# Nanobody changes at the helix and strand surface of a BolA family protein

The binder covered a surface where a helical stretch of the target lay beside a β-strand, with a short loop joining them. The target was a BolA family transcriptional regulator from Burkholderiales, and the binder was a 124-residue nanobody (VHH). All structures and outcomes here were computed, and none came from a binding experiment.

Target sequence: MNTLAITAPNMEQRLREKLTPTALQVLDESHAHDGHAGANGTGFGTHFRVRIASPMFTGLPRVRQHRLVYDALQEFIDRGAHAIAIEIL

Starting nanobody: EVQLVESGGGLVQPGGSLRLSCAASGRTFSVIKKGWYRQAPGKGRELVAGIRVESGSTGYADSVKGRFTISRDNAKNTLYLQMNSLRPEDTAVYYCAFLTVDYSDTTALFKFYWGQGTLVTVSS

Modelled complex:
């Protein structure tokens, strides 16, 4: 993780390292939740959307595909990302 | 729509013990993980202890292993943290957090709910 920041670029880097995606987009949607209690950290986003396809999903049920993505992002979730929407492409 | 209220914080001497409680209300059926976090003044929030709802498996930060115990009472919808052998460096605001997941066709939404925190001060 690049200096403890919960950011879309840092999450993209982690996902590329862990899941070798064939398509990847991480969107910081924190601005859509202005005034949200979790949005007050310097340098930290609180709401993200991940759109991803990966060869590692092949043969897995949808729930297990989401779990792979969730597990890859566990450090960001544990550091206070408030909400992550994971969309399998 | 999960509401969490922590209690049990206070001032305690080094070597002492405290038990934190987290009362949960609202729609808790989609909760998959429950945990305690803490934030010391001027520092980031860190995970202290967690429990996975389905398996009951627990995990702890290295700094608290052997001293802190997470537990739950499902009938009372309450999460606990037993803190023993407290040290000044354990001084922090402690937060209860529940992680929910909601699935749709291609999307899973993982969302944390947080309490307001309870202050623990360890000082002589």
């Amino acid at each position: 993780m690049n200096t403890l920041a919960i950011t879309a670029p840092n999450m993209e880097q982690r996902l590329r390292e862990k899941l070798t995606p064939t398509a990847l987009q991480v969107l910081d949607e924190s601005h859509a939740h202005d005034g949200h209690a979790g949005a007050n950290g310097t340098g930290f986003g609180t709401h993200f959307r991940v759109r991803i396809a990966s060869p590692m999903f092949t043969g897995l049920p949808r729930v297990r595909q989401h779990r792979l993505v969730y597990d890859a992002l566990q450090e960001f979730i544990d550091r206070g990302a408030h909400a992550i929407a994971i969309e399998i492409l | 729509e999960v509401q969490l209220v922590e209690s049990g914080g206070g001032l305690v001497q080094p070597g002492g013990s405290l038990r934190l409680s987290c009362a949960a209300s609202g729609r808790t059926f989609s909760v998959i993980k429950k945990g305690w976090y803490r934030q010391a003044p001027g520092k980031g929030r860190e995970l202290v202890a967690g429990i996975r709802v389905e398996s009951g498996s627990t995990g702890y930060a290295d700094s608290v292993k052997g001293r802190f115990t997470i537990s739950r009472d499902n009938a009372k919808n309450t999460l606990y943290l037993q803190m023993n052998s407290l040290r000044p460096e354990d001084t922090a605001v402690y937060y209860c957090a529940f992680l929910t997941v909601d699935y749709s066709d291609t999307t899973a939404l993982f969302k944390f709910y947080w309490g307001q925190g309870t202050l623990v001060t360890v000082s002589s």

Residues are numbered sequentially along each chain, without an antibody numbering scheme. In the starting model, the binder's CDR3 loop ran along the target strand, making backbone hydrogen bonds with I88, I86, I84 and the adjoining H82. Its side chains also reached the target's helical residues V63, H66, Y70 and I77. Each step made one change to the parent sequence, meaning the best design up to that point.

## Step 1: F112W

F112W, in CDR3, was predicted to help binding. The phenylalanine had rested against target I77 and made a backbone hydrogen bond with target H82. Tryptophan kept both interactions, added side-chain contact with H82 and donated a hydrogen bond to the backbone of I77. Binder L99 also came into contact with I77.

The larger ring probably suited the junction of helix and loop because it offered more surface and an NH group, which phenylalanine lacks. The F112W design became the parent sequence.

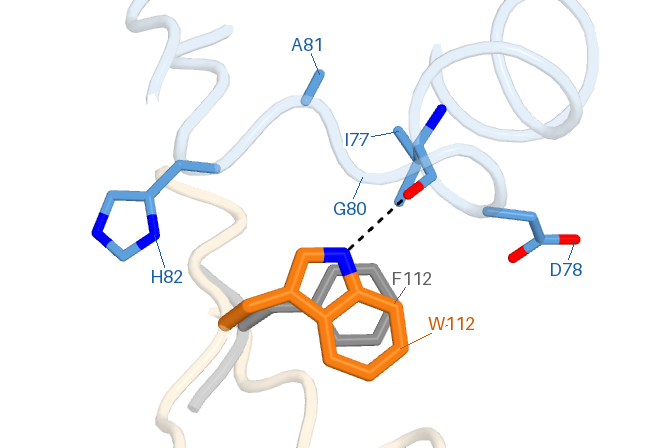
F112W near target I77, G80 and H82, with the old side chain in gray, the new one in orange and target residues in blue. Only one of the repeated predictions is pictured each time, with dashes for its possible hydrogen bonds; the description keeps to bonds found in a majority of the models.

## Step 2: K111S

With K111S, predicted affinity went down. This CDR3 lysine had lain against target A83, whereas serine only grazed H82 and A83. A contact between binder I32 and target Y70 also disappeared. The long hydrocarbon stem of lysine can cover a small nonpolar residue, and serine was probably too short to do so. The parent sequence kept K111.

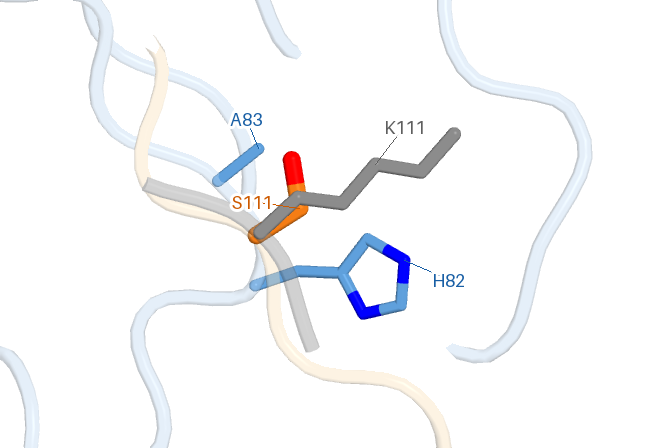
K111S beside target H82 and A83.

## Step 3: T107Y

Carrying T107Y, the binder was impaired in predicted binding relative to the parent sequence. The CDR3 threonine had only brushed target R49, H66 and the strand from A85 to E87. Tyrosine settled against E87, but the backbone of neighbouring binder T106 lost its hydrogen bond to target H66. A bulky ring may have sat awkwardly in this part of the loop, although the contacts did not establish a cause. The change was dropped.

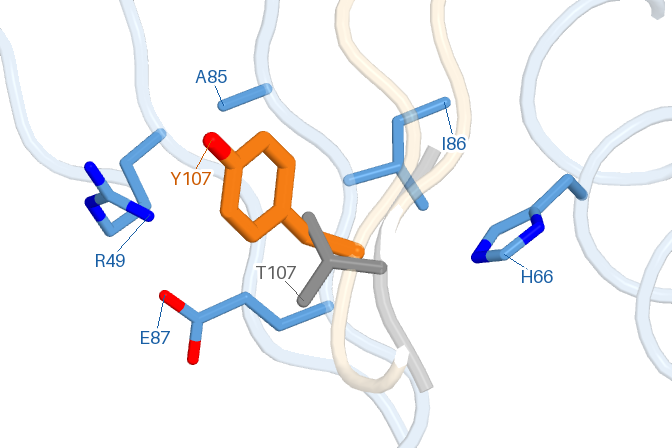
T107Y with target R49, H66, A85, I86 and E87.

## Step 4: L99F

L99F produced looser modelled binding than the parent sequence. Leucine, near the start of CDR3, had touched both Y70 and I77 on the target, while phenylalanine touched only I77. New contacts from binder T107 to target E87 and from binder F110 to target H66 did not compensate. The flat, rigid ring possibly fitted this space less well than the branched leucine, which was retained.

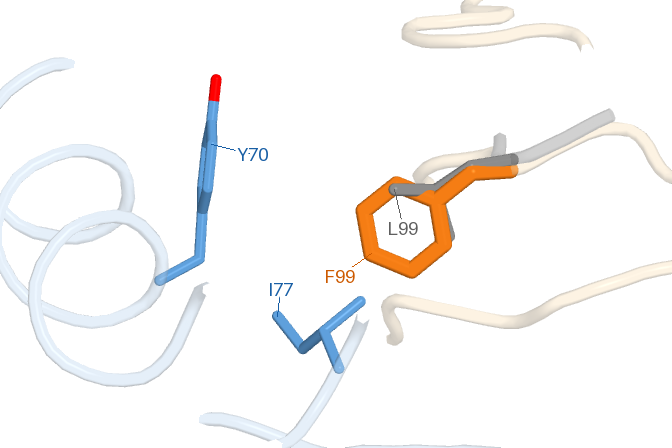
L99F next to target Y70 and I77.

## Step 5: T106R

The T106R variant was predicted to be about as good a binder as the parent sequence. Both threonine and arginine at this CDR3 position hydrogen-bonded through their backbone to target H66 and to the backbone of target I88. Arginine formed no salt bridge with the nearby target E87. The position appeared to work through its main chain, and T106 stayed.

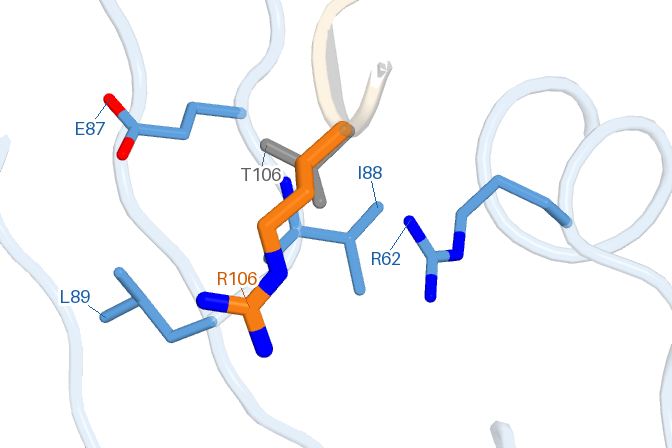
T106R near target R62, E87, I88 and L89.

## Step 6: K33T

The predicted outcome for K33T, against the parent sequence, was a loss. K33, in CDR1, had formed a salt bridge with D78 on the target's helical stretch. Threonine, short and uncharged, made no lasting contact with the target. Removal of that charge pair was the likely cause, and the lysine was kept.

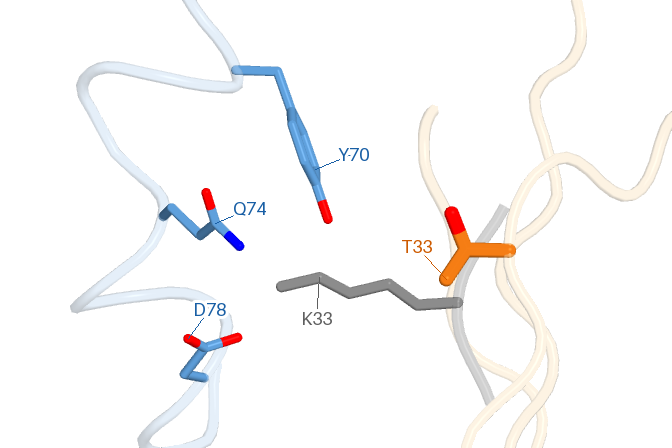
K33T facing target Y70, Q74 and D78.

## Step 7: K111N

K111N seemed to hurt binding in the prediction. Asparagine gave up the lysine's contact with target A83 and only skimmed H82 and A83. Elsewhere, binder I32 lost target Y70 and binder L99 lost target I77. Two short polar replacements had now fared similarly, suggesting that the reach of lysine mattered, though a role for its charge could not be excluded. The change was not adopted.

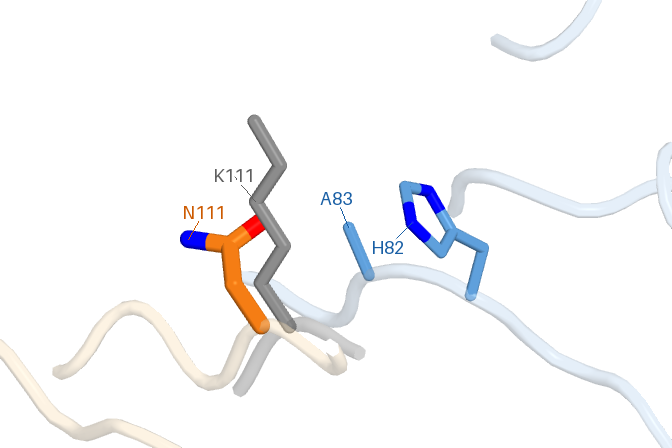
K111N beside target H82 and A83.

## Step 8: T106I

With T106I, predicted affinity stayed about level. Isoleucine preserved the threonine's backbone hydrogen bonds to target H66 and I88, and binder T107 picked up a contact with target E87. Polar, charged and hydrophobic side chains had thus performed alike at position 106, as expected if the backbone did the work. The parent sequence remained as it was.

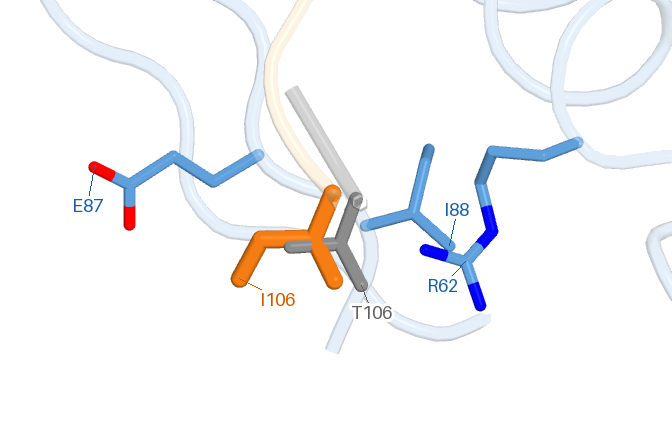
T106I near target R62, E87 and I88.

## Step 9: L109A

Carrying L109A, the binder was expected to bind less well than the parent sequence. The CDR3 leucine had covered A85 on the target strand, but alanine made only glancing contact with I84 and A85. Because A85 offers just a methyl group, the binder probably had to supply most of the bulk for the two surfaces to meet. L109 was retained.

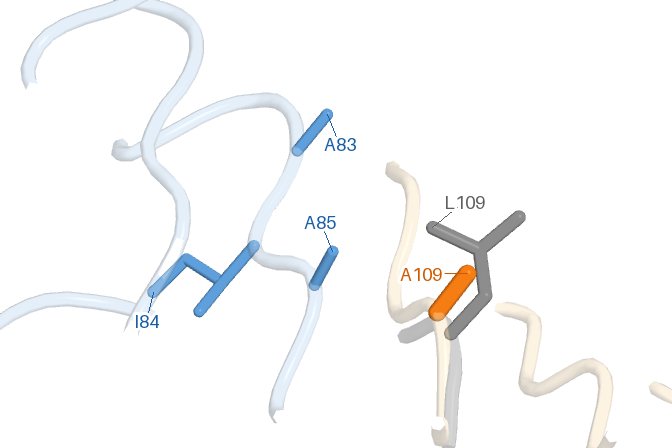
L109A over target A83, I84 and A85.

## Step 10: F110G

F110G produced far looser predicted binding than the parent sequence. This CDR3 phenylalanine had bridged the target's helix and strand, touching Y70 and I86 while its backbone bonded to I84. The glycine variant could not be placed reliably on the target, so its contacts were unknown. Glycine presumably left a hydrophobic space empty and made the paired strand more flexible. The change was discarded.

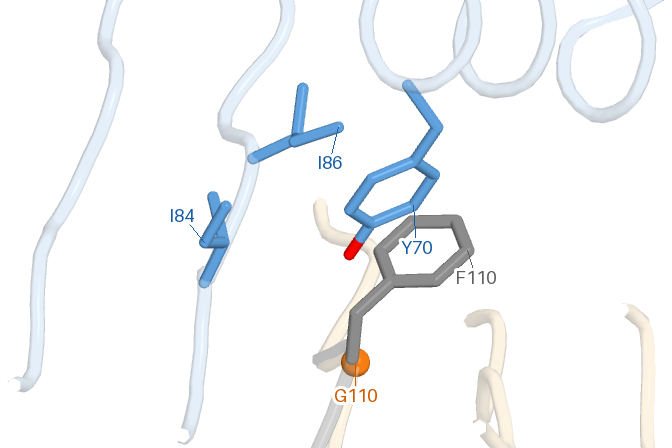
F110G with target Y70, I84 and I86.

## Step 11: A108M

The A108M variant was predicted to be a much worse binder than the parent sequence. Alanine, in CDR3, had sat against target H66, with backbone hydrogen bonds to both H66 and target I86. Methionine still touched H66 and paired with I86, but the hydrogen bond to H66 was gone.

Contacts shifted elsewhere too. Binder K33 gained a hydrogen bond to target Y70, binder T107 and F110 reached target E87 and I77 respectively, and binder L99 lost Y70. The longer side chain probably crowded a tight spot and displaced the loop. A108 stayed.

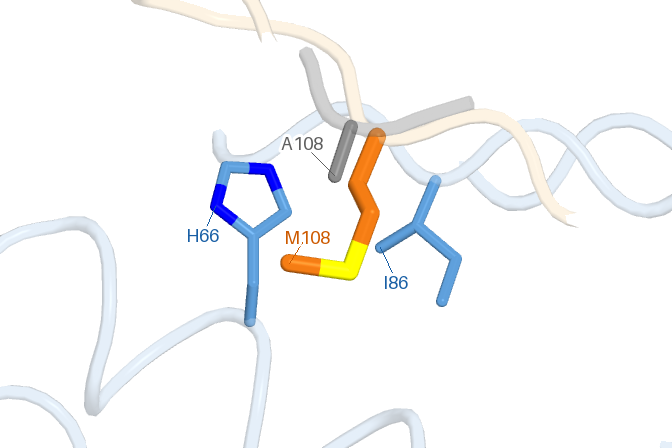
A108M against target H66 and I86.

## Step 12: A108L

The computed outcome for A108L was a large loss against the parent sequence. Like methionine, leucine kept the contact with target H66 and the pairing with target I86, but lacked the alanine's backbone hydrogen bond to H66. Binder L99 and Y103 came away from target Y70 and V63, while binder F110 and W112 gained target I77 and G80. This again suggested a loop shifted by excess bulk, and the change was dropped.

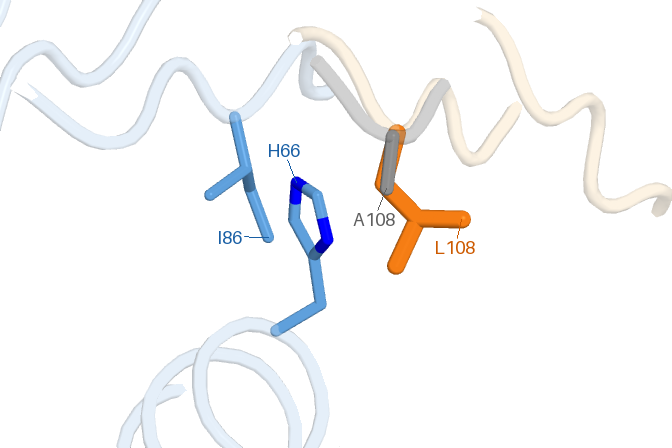
A108L against target H66 and I86.

## Step 13: L109V

L109V seemed to make little difference to predicted binding. Valine lay on target A85 just as leucine had. Its branched side chain, which is also well suited to β-strands, apparently supplied the coverage that alanine could not. With no clear advantage to the change, the parent sequence kept leucine.

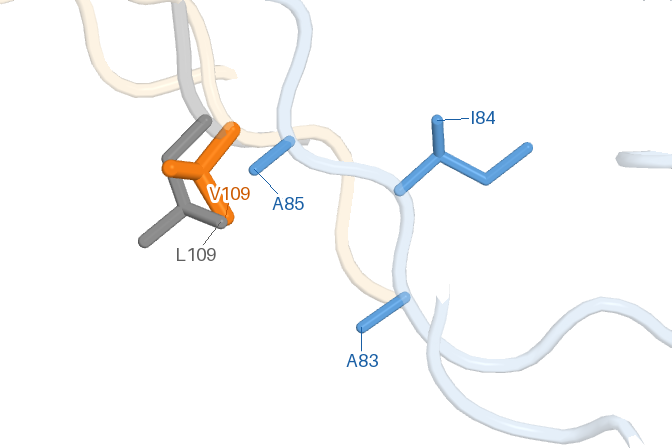
L109V over target A83, I84 and A85.

## Step 14: A108V

With A108V, predicted affinity fell sharply. Valine touched target H66 and paired with target I86, but the backbones of binder residues 108 and 106 both lost their hydrogen bonds to H66. Binder W112 also lost its side-chain contact with target H82, while binder T107 gained target E87.

All three larger residues at position 108 had broken that position's hydrogen bond to H66. Even two extra carbons were apparently too many, and alanine was retained.

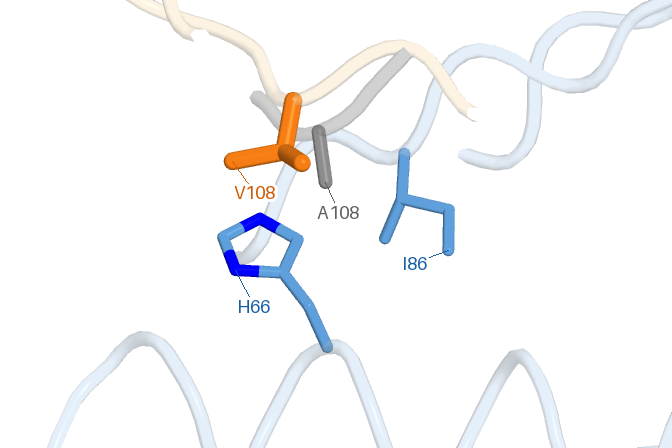
A108V against target H66 and I86.

## Step 15: T107V

Carrying T107V, the binder was essentially unchanged in modelled binding. Valine rested against target E87, which threonine had only brushed. The two residues are similar in shape, so the hydroxyl appeared dispensable. Tyrosine had also reached E87, so the difference between these variants more likely came from size than from that contact. T107 stayed.

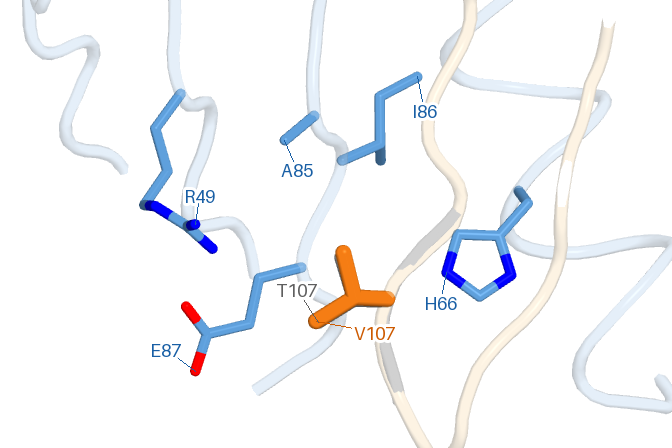
T107V with target R49, H66, A85, I86 and E87.

## Step 16: L109P

L109P produced much weaker predicted binding than the parent sequence. Leucine had covered target A85, but the proline variant gave no dependable bound structure. Position 109 lay between two binder residues whose backbones paired with target I86 and I84. Proline restricts the backbone and lacks an amide hydrogen, so it plausibly distorted this stretch. The change was not carried forward.

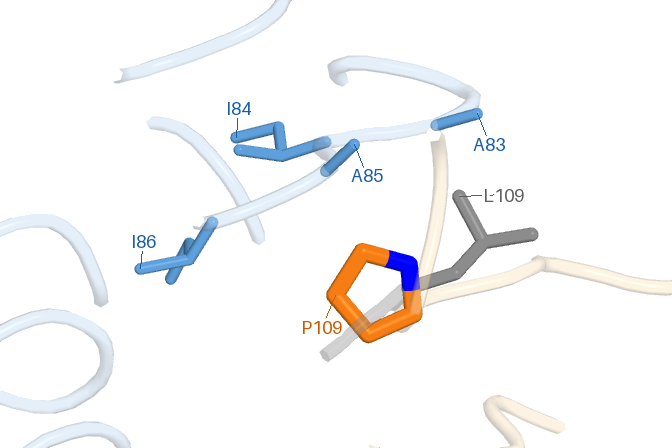
L109P, laid onto the parent sequence's pose, with target A83, I84, A85 and I86.

## Step 17: F110Y

The F110Y variant was expected to bind about as well as the parent sequence. Tyrosine reproduced the phenylalanine's contacts with target Y70 and I86 and its backbone bond to I84, and the added hydroxyl made no hydrogen bond to the target. Binder T106 lost its hydrogen bond to target H66 at no evident cost, so the same loss probably did not explain the T107Y result on its own. The parent sequence was unchanged.

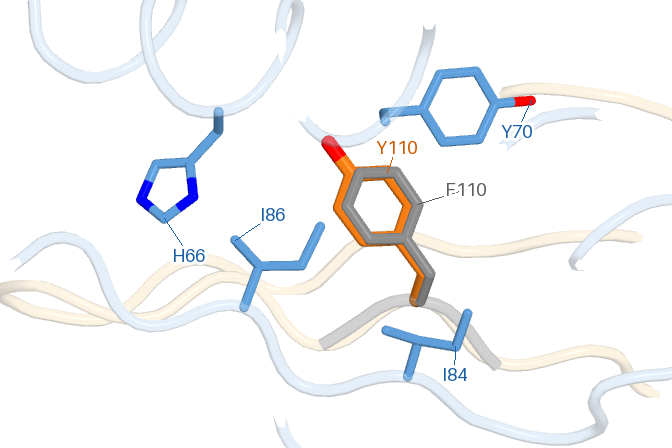
F110Y among target H66, Y70, I84 and I86.

## Step 18: L109F

The predicted outcome for L109F, against the parent sequence, was a wash. Phenylalanine covered target A85 as leucine had. Binder T106 gained contact with target R62, and binder T107 with target A85 and E87, without a clear benefit. Position 109 appeared to need some hydrophobic bulk while accepting several shapes. Leucine was kept.

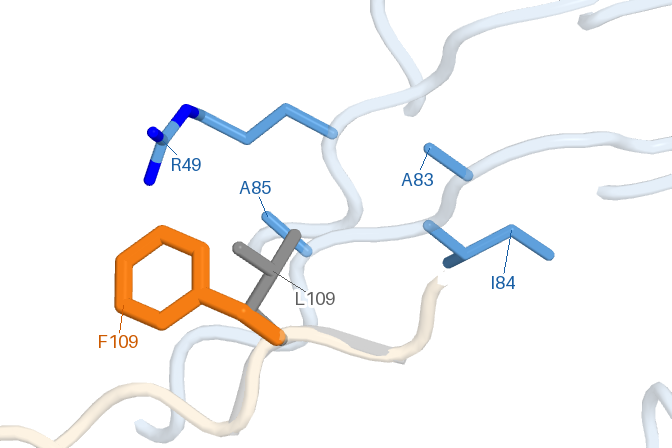
L109F with target R49, A83, I84 and A85.

## Step 19: F110I

F110I was predicted to help binding. Isoleucine kept the phenylalanine's contacts with target Y70 and I86 and its backbone bond to I84. Around it, binder E54 in CDR2 formed a salt bridge with target R67, and binder T106 and T107 touched target R62 and E87. Binder L99 lost target Y70, and binder K111 lost target A83.

The compact, strand-favoring isoleucine may have filled the hydrophobic space while letting the binder settle differently, although the gain could not be assigned to any one contact. This design became the parent sequence.

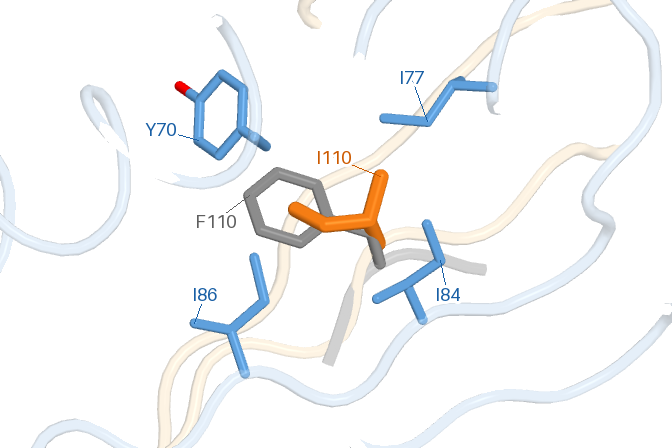
F110I among target Y70, I77, I84 and I86.

## The resulting design

The best design overall was F112W+F110I. It was predicted to bind far better than the starting nanobody, and its interface was modelled with confidence.

Final nanobody: EVQLVESGGGLVQPGGSLRLSCAASGRTFSVIKKGWYRQAPGKGRELVAGIRVESGSTGYADSVKGRFTISRDNAKNTLYLQMNSLRPEDTAVYYCAFLTVDYSDTTALIKWYWGQGTLVTVSS

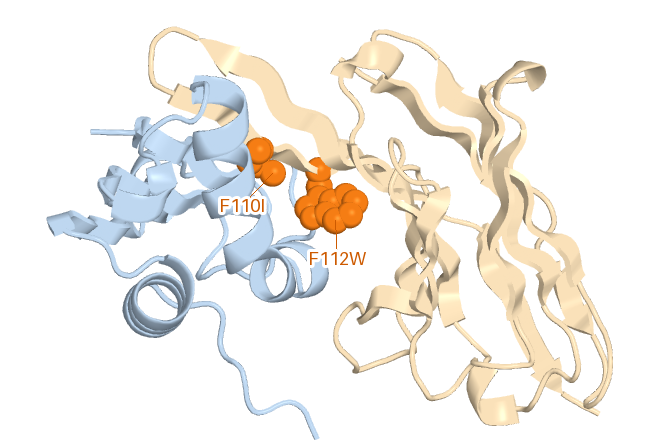
The whole final complex, with the target in pale blue, the binder in pale orange and the side chains that differ from the start as orange spheres.

## What this target wants from a binder

The predictions favored a CDR3 that paired its backbone with target H82, I84, I86 and I88 and filled the space between that strand and the helix. Three binder positions stood out. Position 108 needed to be small, with alanine allowing a backbone hydrogen bond to target H66. Position 110 needed hydrophobic bulk against target Y70 and I86, where isoleucine outperformed both aromatic residues. Position 112 did better with tryptophan, which touched target I77 and H82 and hydrogen-bonded to the I77 backbone.

Around this core, the models favored leucine, valine or phenylalanine at 109 to cover target A85, and leucine at 99 beside target I77. They also favored lysine at 111 near target H82 and A83, and lysine at 33 opposite target D78. Position 106 accepted every side chain tried, and 107 accepted threonine or valine.

The largest predicted losses came from enlarging A108, placing proline at 109 or placing glycine at 110. The predictions also argued against shortening K33, L109 to alanine or K111, and against aromatic rings at 99 and 107. Extra contacts alone were a poor guide, since several variants gained them while predicted binding stayed level or fell.